The target is a single-stranded DNA-binding protein from Peptostreptococcaceae: MNNVCLVGRLTKDPEFKYIPKSGTPVATFTIAIDRDYVNKEGQKETDFIPVEVMGKSAEYCASYITKGRLVALKGEIRVDSYTDKKTEEKKDIYESSYKDGNVFRK

The starting binder is a nanobody of 115 residues: QVQLQESGGGLVQPGGSLRLSCAASGSITPPLSMGWYRQPPGKQREWVATIHINGKTYYADSVKGRFAISRDNAKNTVYLQMNDLKPEDTAVYYCNAFEGLEYSWGQGTQVTVSS

Folding the sequences together gives this model.
Amino acid sequence: MNNVCLVGRLTKDPEFKYIPKSGTPVATFTIAIDRDYVNKEGQKETDFIPVEVMGKSAEYCASYITKGRLVALKGEIRVDSYTDKKTEEKKDIYESSYKDGNVFRK
Amino acid sequence: QVQLQESGGGLVQPGGSLRLSCAASGSITPPLSMGWYRQPPGKQREWVATIHINGKTYYADSVKGRFAISRDNAKNTVYLQMNDLKPEDTAVYYCNAFEGLEYSWGQGTQVTVSS
Repeated sequence: MNNVCLVGRLTKDPEFKYIPKSGTPVATFTIAIDRDYVNKEGQKETDFIPVEVMGKSAEYCASYITKGRLVALKGEIRVDSYTDKKTEEKKDIYESSYKDGNVFRK
Repeated sequence: QVQLQESGGGLVQPGGSLRLSCAASGSITPPLSMGWYRQPPGKQREWVATIHINGKTYYADSVKGRFAISRDNAKNTVYLQMNDLKPEDTAVYYCNAFEGLEYSWGQGTQVTVSS
């Protein structure tokens, strides 16, 4: 089972595109989630989690969800790997693939 | 449920222009997005262009620079201005709209580009 539930605020408006030929909509954005504690320097840390949404939900995201919006989403964690052409290092990108969710008002 | 009716299709020579219209009815609010797809003879339906309620537009690479999508929210109508038409643009053009978390589709209008 691969299942994650997240609550956080968008760091900026979603990026949106349509996949060529099919016209499948894709929305991508990053949510900020504050940790519940402060570090040794007394600073509150924030996690930034990329999210990808496809299909009907992506259409909704592009129309209603903007920077700073509080969202609750349910999805799965995906790991995408690539090789950085400049450094030739293999790098991993961790992201949440949206499956179901709600949009809250501030 | 949104009802969609396309119009403006027809026969045009290569290099010509047509303007397609699609009127939406049965909706209390403007659709979140409206768009155009086309089905060339003997091929699968393909995406052409979409316009969102916020005015942002998106185009397939094959039509960029030649087609322009616009909408009139007061009339709940989307338009596709097609310029510099080519024989490969020959297709049945379908309007769609995304409203109420569902897609609605029109019946289609024929565009034929031939000399």

The site on the target has two parts. One is a helical stretch that includes Lys56, Glu59, Tyr60, Ala62, Ser63 and Tyr64. The other consists of strands bearing Phe16, Tyr18, Gly23 and Pro25, with Lys21 in a loop. Residues are numbered sequentially along each chain, without an antibody numbering scheme. All structures and effects on binding here are computed, and none has been tested by experiment. Each design mutates the running best, which is initially the starting nanobody.

The first design puts tryptophan in place of Asn54 in CDR2 and methionine in place of Tyr103 in CDR3. Asn54 only grazes the target's Ala62, while Tyr103 lies against the target's Lys56 and Glu59 and hydrogen-bonds to the latter. The short version: likely much worse binding. No reliable pose emerges, and either the added bulk or the lost ring could be responsible.

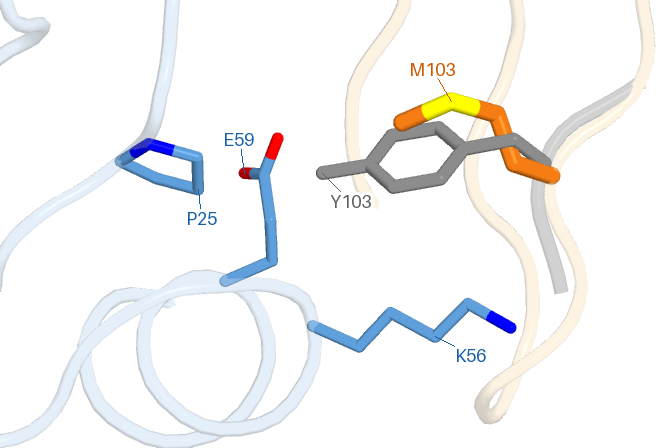
Methionine (new, orange) in place of Tyr103 (old, gray), laid onto the earlier pose beside the target's Pro25, Lys56 and Glu59 (blue). Dashes in these pictures mark polar contacts in a single prediction; some don't hold up in repeat predictions, and the text doesn't count them.

Next comes phenylalanine in place of Tyr58, a CDR2 residue resting on the target's Phe16 and Tyr18. For this variant, the predicted affinity holds steady, and the running best stays. Phenylalanine keeps both contacts, which suggests that this aromatic patch has little use for the hydroxyl.

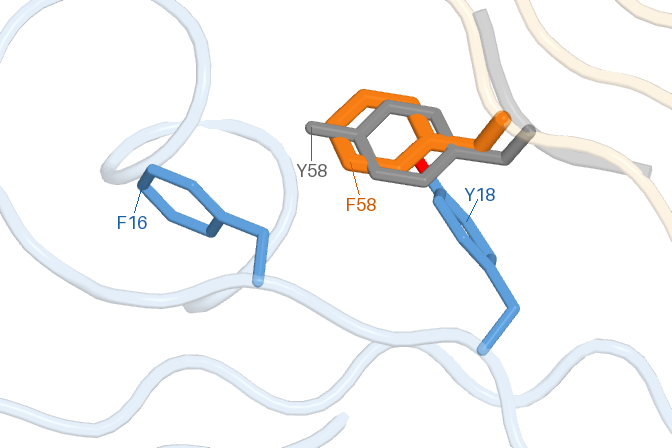
Phenylalanine in place of Tyr58, with the target's Phe16 and Tyr18.

Another design combines phenylalanine in place of Tyr58 with lysine in place of Thr57, a neighbor with no steady target contact. Binding-wise, the variant is predicted to be about unchanged, and it is not kept. The ring packs as before, and the lysine finds no lasting partner for its charge.

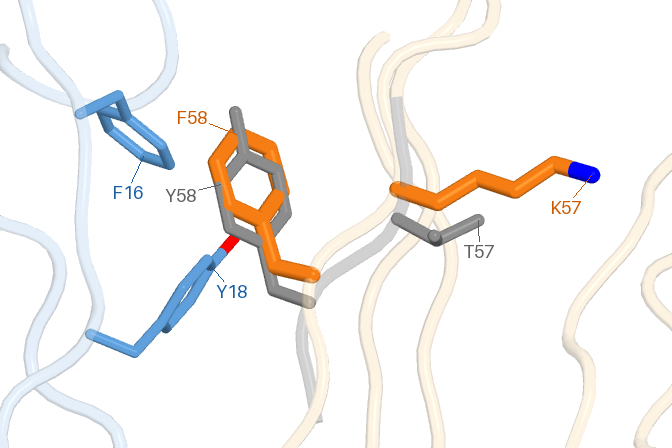
Phenylalanine in place of Tyr58 and lysine in place of Thr57, with the target's Phe16 and Tyr18.

Phenylalanine in place of Tyr58 is then paired with tyrosine in place of His52, a CDR2 residue that touches the target's Phe16 and hydrogen-bonds to its Tyr18 and Glu59. One would expect this variant to bind about as tightly as the running best, which stays. Tyr52 keeps both hydrogen bonds and trades packing on Phe16 for packing on the target's Glu59 and Ala62, apparently an even exchange.

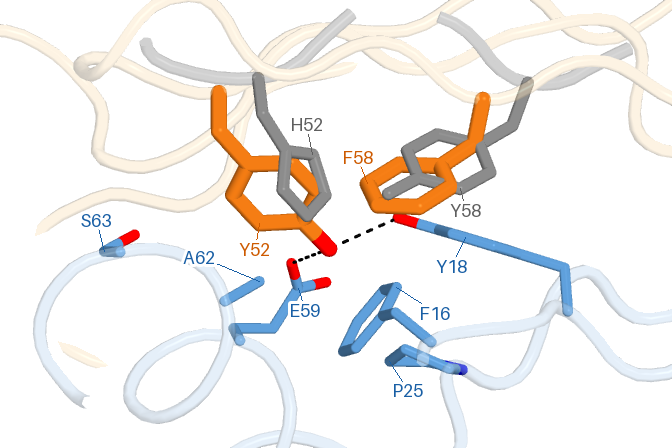
Tyrosine in place of His52 and phenylalanine in place of Tyr58, with the target's Phe16, Tyr18, Glu59 and Ala62.

In CDR3, valine goes in place of Leu101, which leans on the target's Tyr60, and phenylalanine in place of Tyr103, the partner of the target's Lys56 and Glu59. The short version: likely no change in binding, so neither is kept. Valine gives up Tyr60 and just brushes Lys56. Phenylalanine retains the packing without the hydrogen bond, hinting that the ring matters more than the hydroxyl.

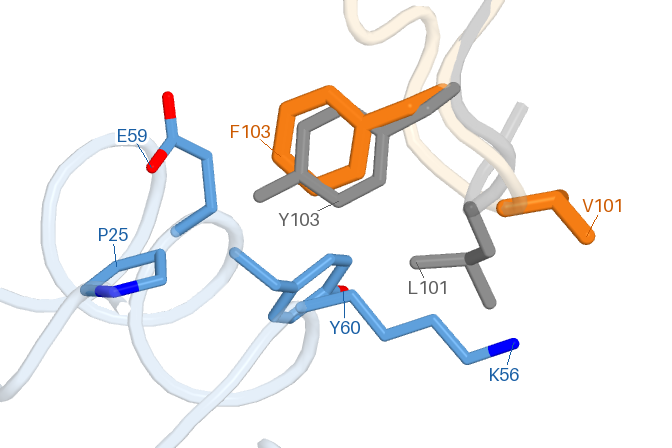
Phenylalanine in place of Tyr103 and valine in place of Leu101, with the target's Lys56, Glu59 and Tyr60.

The following design has arginine in place of Tyr58 and glutamate in place of Phe98. The former ring covers the target's Phe16 and Tyr18, and the latter, in CDR3, covers its Lys56 and Glu59. The predicted affinity declines sharply, and the model finds no convincing pose. Two packing rings have become charges, one possibly repelled by Glu59, but their effects cannot be separated.

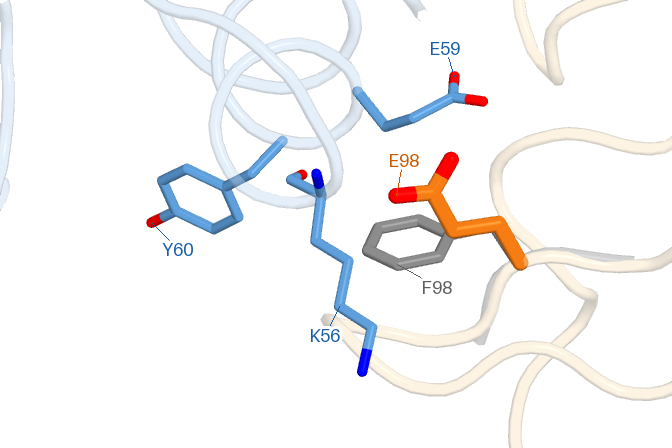
Glutamate in place of Phe98, laid onto the earlier pose beside the target's Lys56, Glu59 and Tyr60.

Now arginine goes in place of Ser33, a CDR1 residue that hydrogen-bonds to the target's Glu59. Binding-wise, the variant is predicted to be badly impaired. It has no dependable pose. The charge complements glutamate, but the side chain may be too long for the space serine occupies.

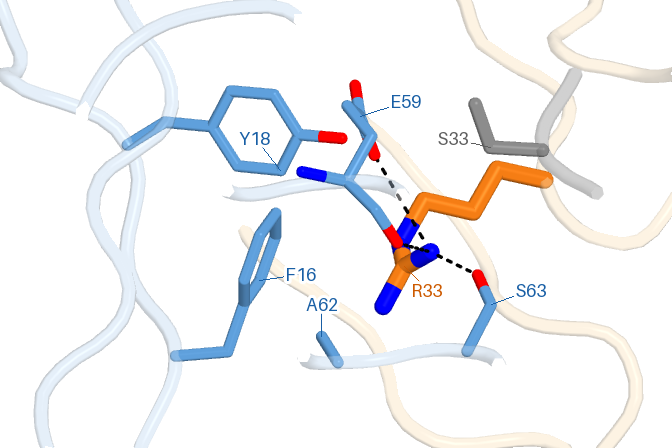
Arginine in place of Ser33, with the target's Phe16, Tyr18 and Glu59.

Next are arginine in place of Ile53, which sits in CDR2 without a steady contact, and methionine in place of Leu101, which touches the target's Tyr60. One would expect this variant to bind more tightly, and it becomes the running best. Arg53 just reaches the target's Tyr64, while Met101 lies along the target's Lys56 and hydrogen-bonds to it through the binder's backbone. Longer, flexible side chains may reach the helical stretch more easily, though neither mutation can be credited alone.

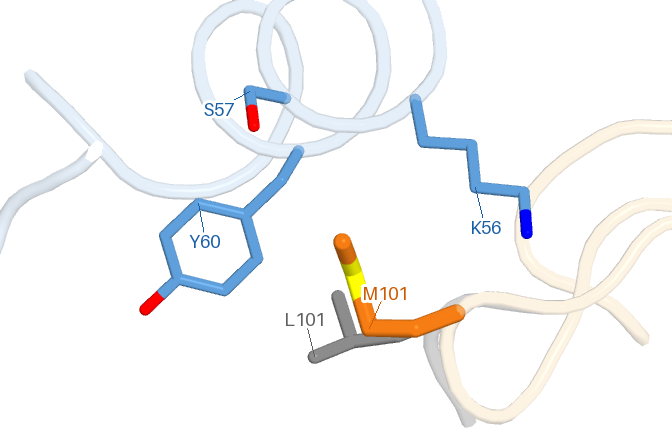
Methionine in place of Leu101, with the target's Lys56, Ser57 and Tyr60.

On this background, tryptophan goes in place of Glu102 and serine in place of Tyr103. Glu102 forms a salt bridge with the target's Lys56, and Tyr103 packs against that lysine and hydrogen-bonds to the target's Glu59. The short version: likely far worse binding. With no trustworthy pose to inspect, the lost charge, the lost ring and the tryptophan's bulk all remain suspects.

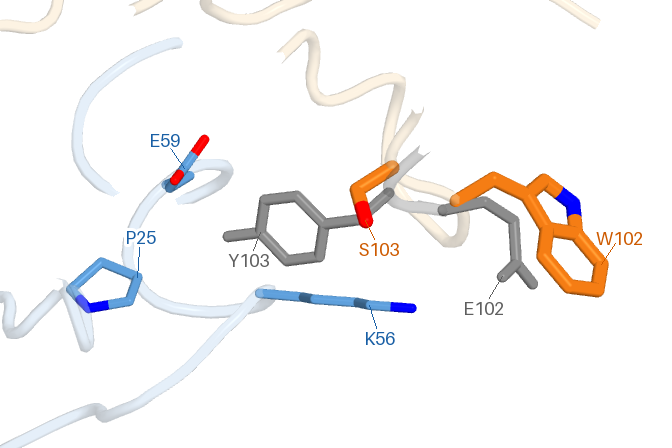
Serine in place of Tyr103 and tryptophan in place of Glu102, with the target's Pro25, Lys56 and Glu59.

Phenylalanine in place of Tyr58, over the target's Phe16 and Tyr18, returns alongside leucine in place of Thr29, a CDR1 residue with no steady contact. The predicted affinity improves, and both mutations join the running best. Phe58 packs as tyrosine does, Leu29 finds no lasting partner, and the binder's His52 picks up the target's Ala62. These contacts do little to explain the gain, especially as Phe58 alone was neutral earlier.

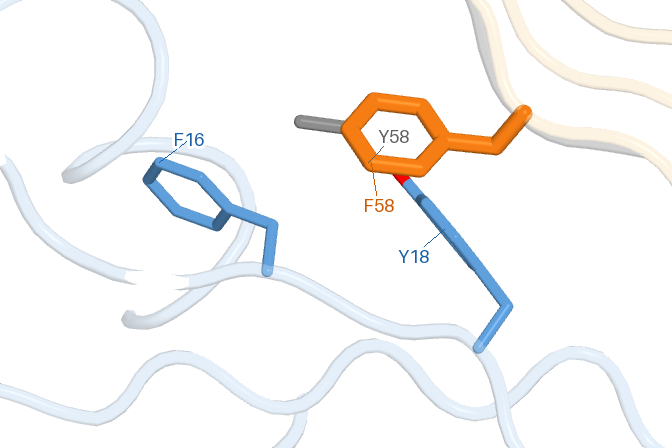
Phenylalanine in place of Tyr58 beside the target's Phe16 and Tyr18, with the old binder laid onto the new pose.

Then valine goes in place of Phe98, which lies across the target's Lys56 and Glu59. Binding-wise, the variant is predicted to be severely impaired, and its pose is uncertain. Valine is also hydrophobic but much smaller, so it probably cannot cover the hydrocarbon stems of those two side chains.

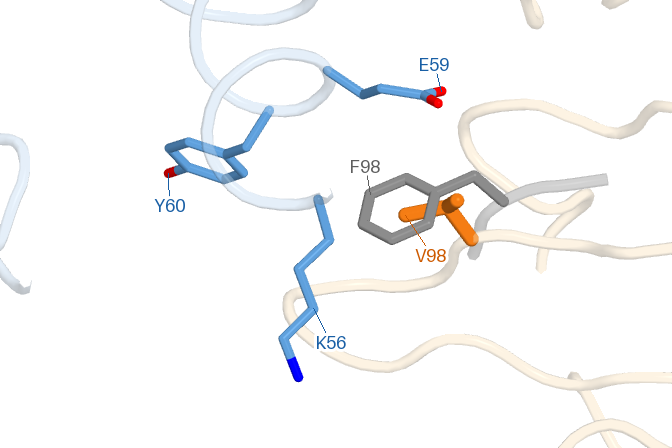
Valine in place of Phe98, with the target's Lys56, Glu59 and Tyr60.

In CDR1, threonine goes in place of Leu32, which starts out against the target's Ser63 and Tyr64. One would expect tighter binding from this variant, and it becomes the running best. Thr32 nestles against the target's Ala62 and Ser63 and hydrogen-bonds to the serine. The binder's Phe98 now reaches the target's Tyr60, and its Glu99 hydrogen-bonds to the target's Tyr64, although Met101 loses its backbone bond. A smaller, polar residue seems to let the binder settle against the helix.

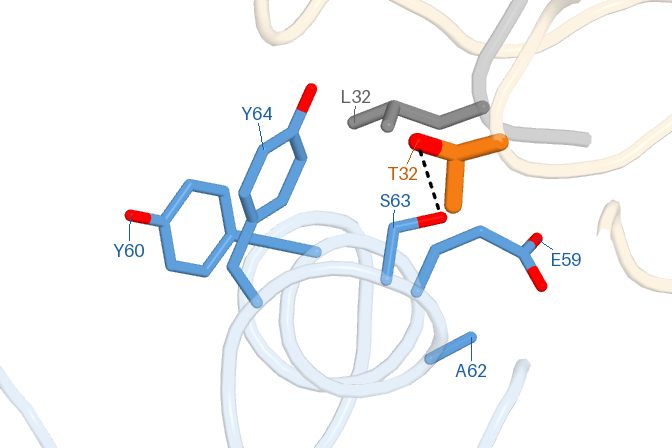
Threonine in place of Leu32, with the target's Ala62, Ser63 and Tyr64.

The next design has tyrosine in place of both His52 and Phe98. His52 touches the target's Phe16 and Ala62 and hydrogen-bonds to its Tyr18, while Phe98 spans its Lys56, Glu59 and Tyr60. The short version: likely much worse binding. No credible pose results. Tyr52 was tolerated in an earlier background, so suspicion leans toward Tyr98, but this pair cannot settle the matter.

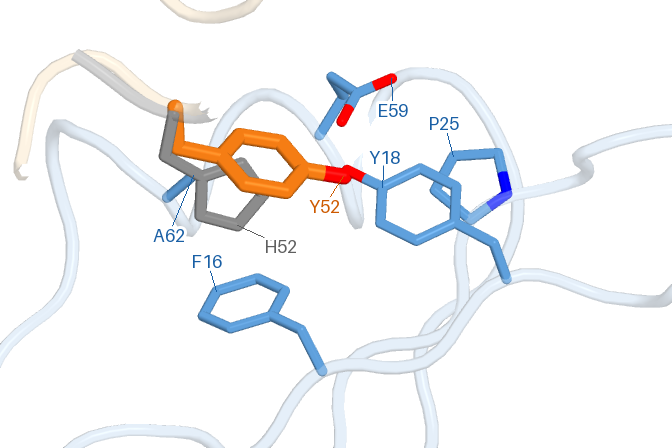
Tyrosine in place of His52, laid onto the earlier pose beside the target's Phe16, Tyr18 and Ala62.

Glutamine in place of Glu102 alters the binder's side of the salt bridge to the target's Lys56. The predicted affinity holds steady, and the running best keeps glutamate. Glutamine only skims the lysine, so the bridge seems to contribute little, as is common for ion pairs exposed to water.

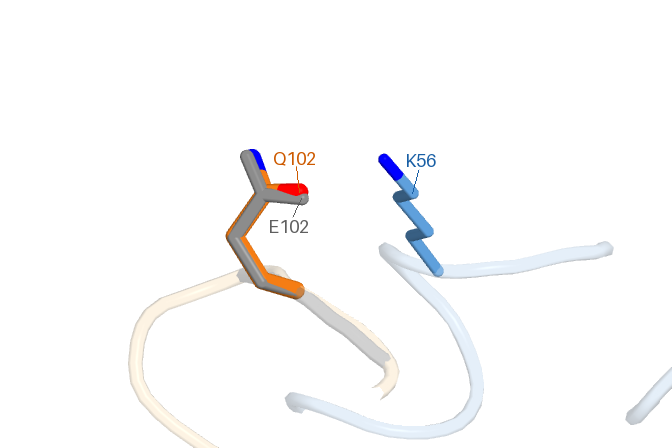
Glutamine in place of Glu102, with the target's Lys56.

Lysine then goes in place of His52, which meets the target's Phe16, Tyr18 and Ala62, and histidine in place of Tyr103, which meets its Lys56 and Glu59. Binding-wise, the variant is predicted to be greatly impaired, with no settled pose. Lysine lacks a ring and histidine offers a smaller, more polar one, so either could spoil the packing.

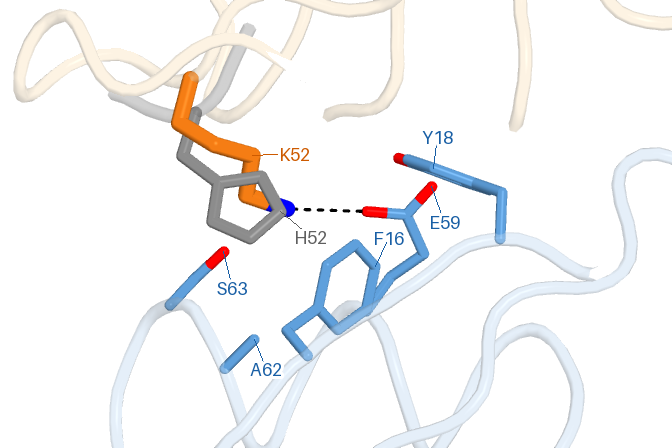
Lysine in place of His52, with the target's Phe16, Tyr18, Glu59 and Ala62.

Another design puts proline in place of Thr57, which has no steady contact. One would expect it to bind just as tightly as the running best, and it is not adopted. Proline also stays clear of the target, and the backbone apparently accepts its rigidity.

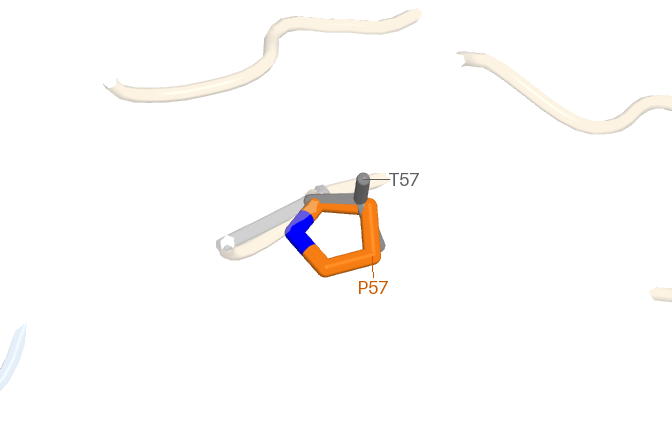
Proline in place of Thr57, with no target residue near enough to draw.

Lysine next goes in place of Ser33, which now both packs against the target's Glu59 and hydrogen-bonds to it. The short version: likely far worse binding. Lysine does form a salt bridge with Glu59, but the binder's Phe98 and Glu99 lose their contacts with the target's Tyr60 and Tyr64, respectively. The long side chain probably nudges the binder off the helix.

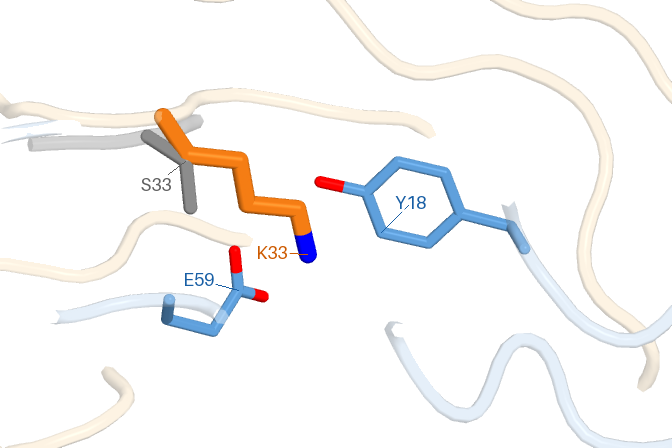
Lysine in place of Ser33, with the target's Tyr18 and Glu59.

Tyrosine in place of Phe98, the ring over the target's Lys56, Glu59 and Tyr60, is now tried alone. The predicted affinity declines steeply, and no reliable pose is found. One added hydroxyl is therefore enough to account for the result with the earlier double tyrosine, perhaps because it clashes or is buried without a partner.

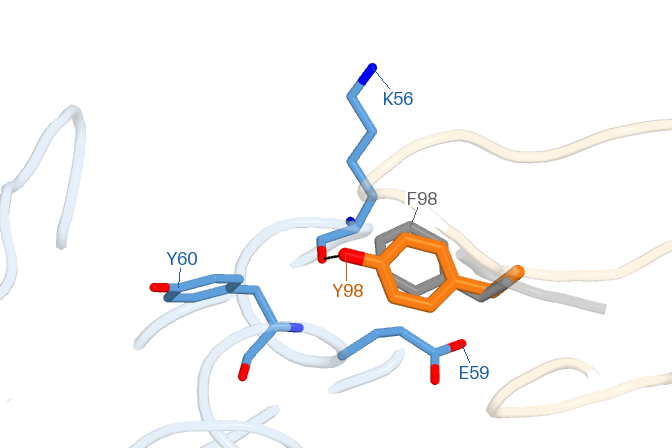
Tyrosine in place of Phe98, with the target's Lys56, Glu59 and Tyr60.

Arginine in place of Ser33, the partner of the target's Glu59, is revisited on the current background. Binding-wise, the variant is predicted to be heavily impaired. Arginine forms a salt bridge with Glu59 and touches the target's Phe16. However, the binder's Thr32 loses its hydrogen bond to the target's Ser63, and His52 lets go of its bond to the target's Tyr18 and its packing on Ala62. Crowding again appears to outweigh the charge pairing.

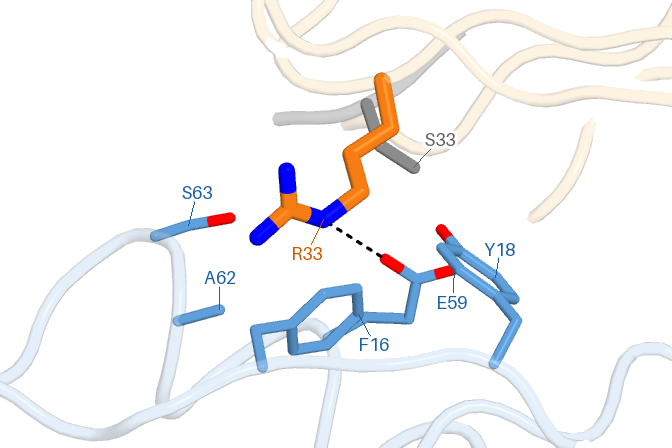
Arginine in place of Ser33, with the target's Phe16, Tyr18, Glu59, Ala62 and Ser63.

The best design overall carries Leu29, Thr32, Arg53, Phe58 and Met101, and it is predicted to bind far better than the start, with a confidently modeled interface. Its sequence is: QVQLQESGGGLVQPGGSLRLSCAASGSILPPTSMGWYRQPPGKQREWVATIHRNGKTFYADSVKGRFAISRDNAKNTVYLQMNDLKPEDTAVYYCNAFEGMEYSWGQGTQVTVSS

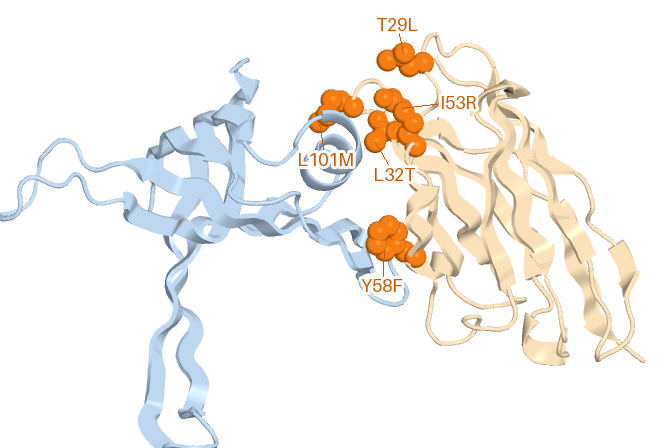
The final complex, with the target pale blue, the binder pale orange and the side chains that differ from the start as orange spheres.

Against the target's Lys56, Glu59 and Tyr60, the predictions favor phenylalanine at binder position 98, where both valine and tyrosine are costly. Beside it they favor tyrosine or phenylalanine at 103, though the other replacements there were only tried in pairs. Small, hydroxyl-bearing residues suit positions 32 and 33, facing the target's Ser63 and Glu59. Over the target's Phe16 and Tyr18, the predictions favor a ring at 58 and a hydrogen-bonding ring such as histidine at 52, backed by the unvaried Thr50 and Trp47. Framework residues Trp47 and Glu46 also hold the target's Lys21, through a backbone hydrogen bond and a salt bridge.

Arg53, which ends up hydrogen-bonded to the target's Tyr64, and Met101, against the target's Lys56 and Tyr60, are favored as a pair, as are Leu29 and Phe58. Position 57 is permissive, and the charge at 102 looks dispensable. The predictions argue most clearly against altering Phe98 and against a long, basic side chain at 33, even when it forms a salt bridge.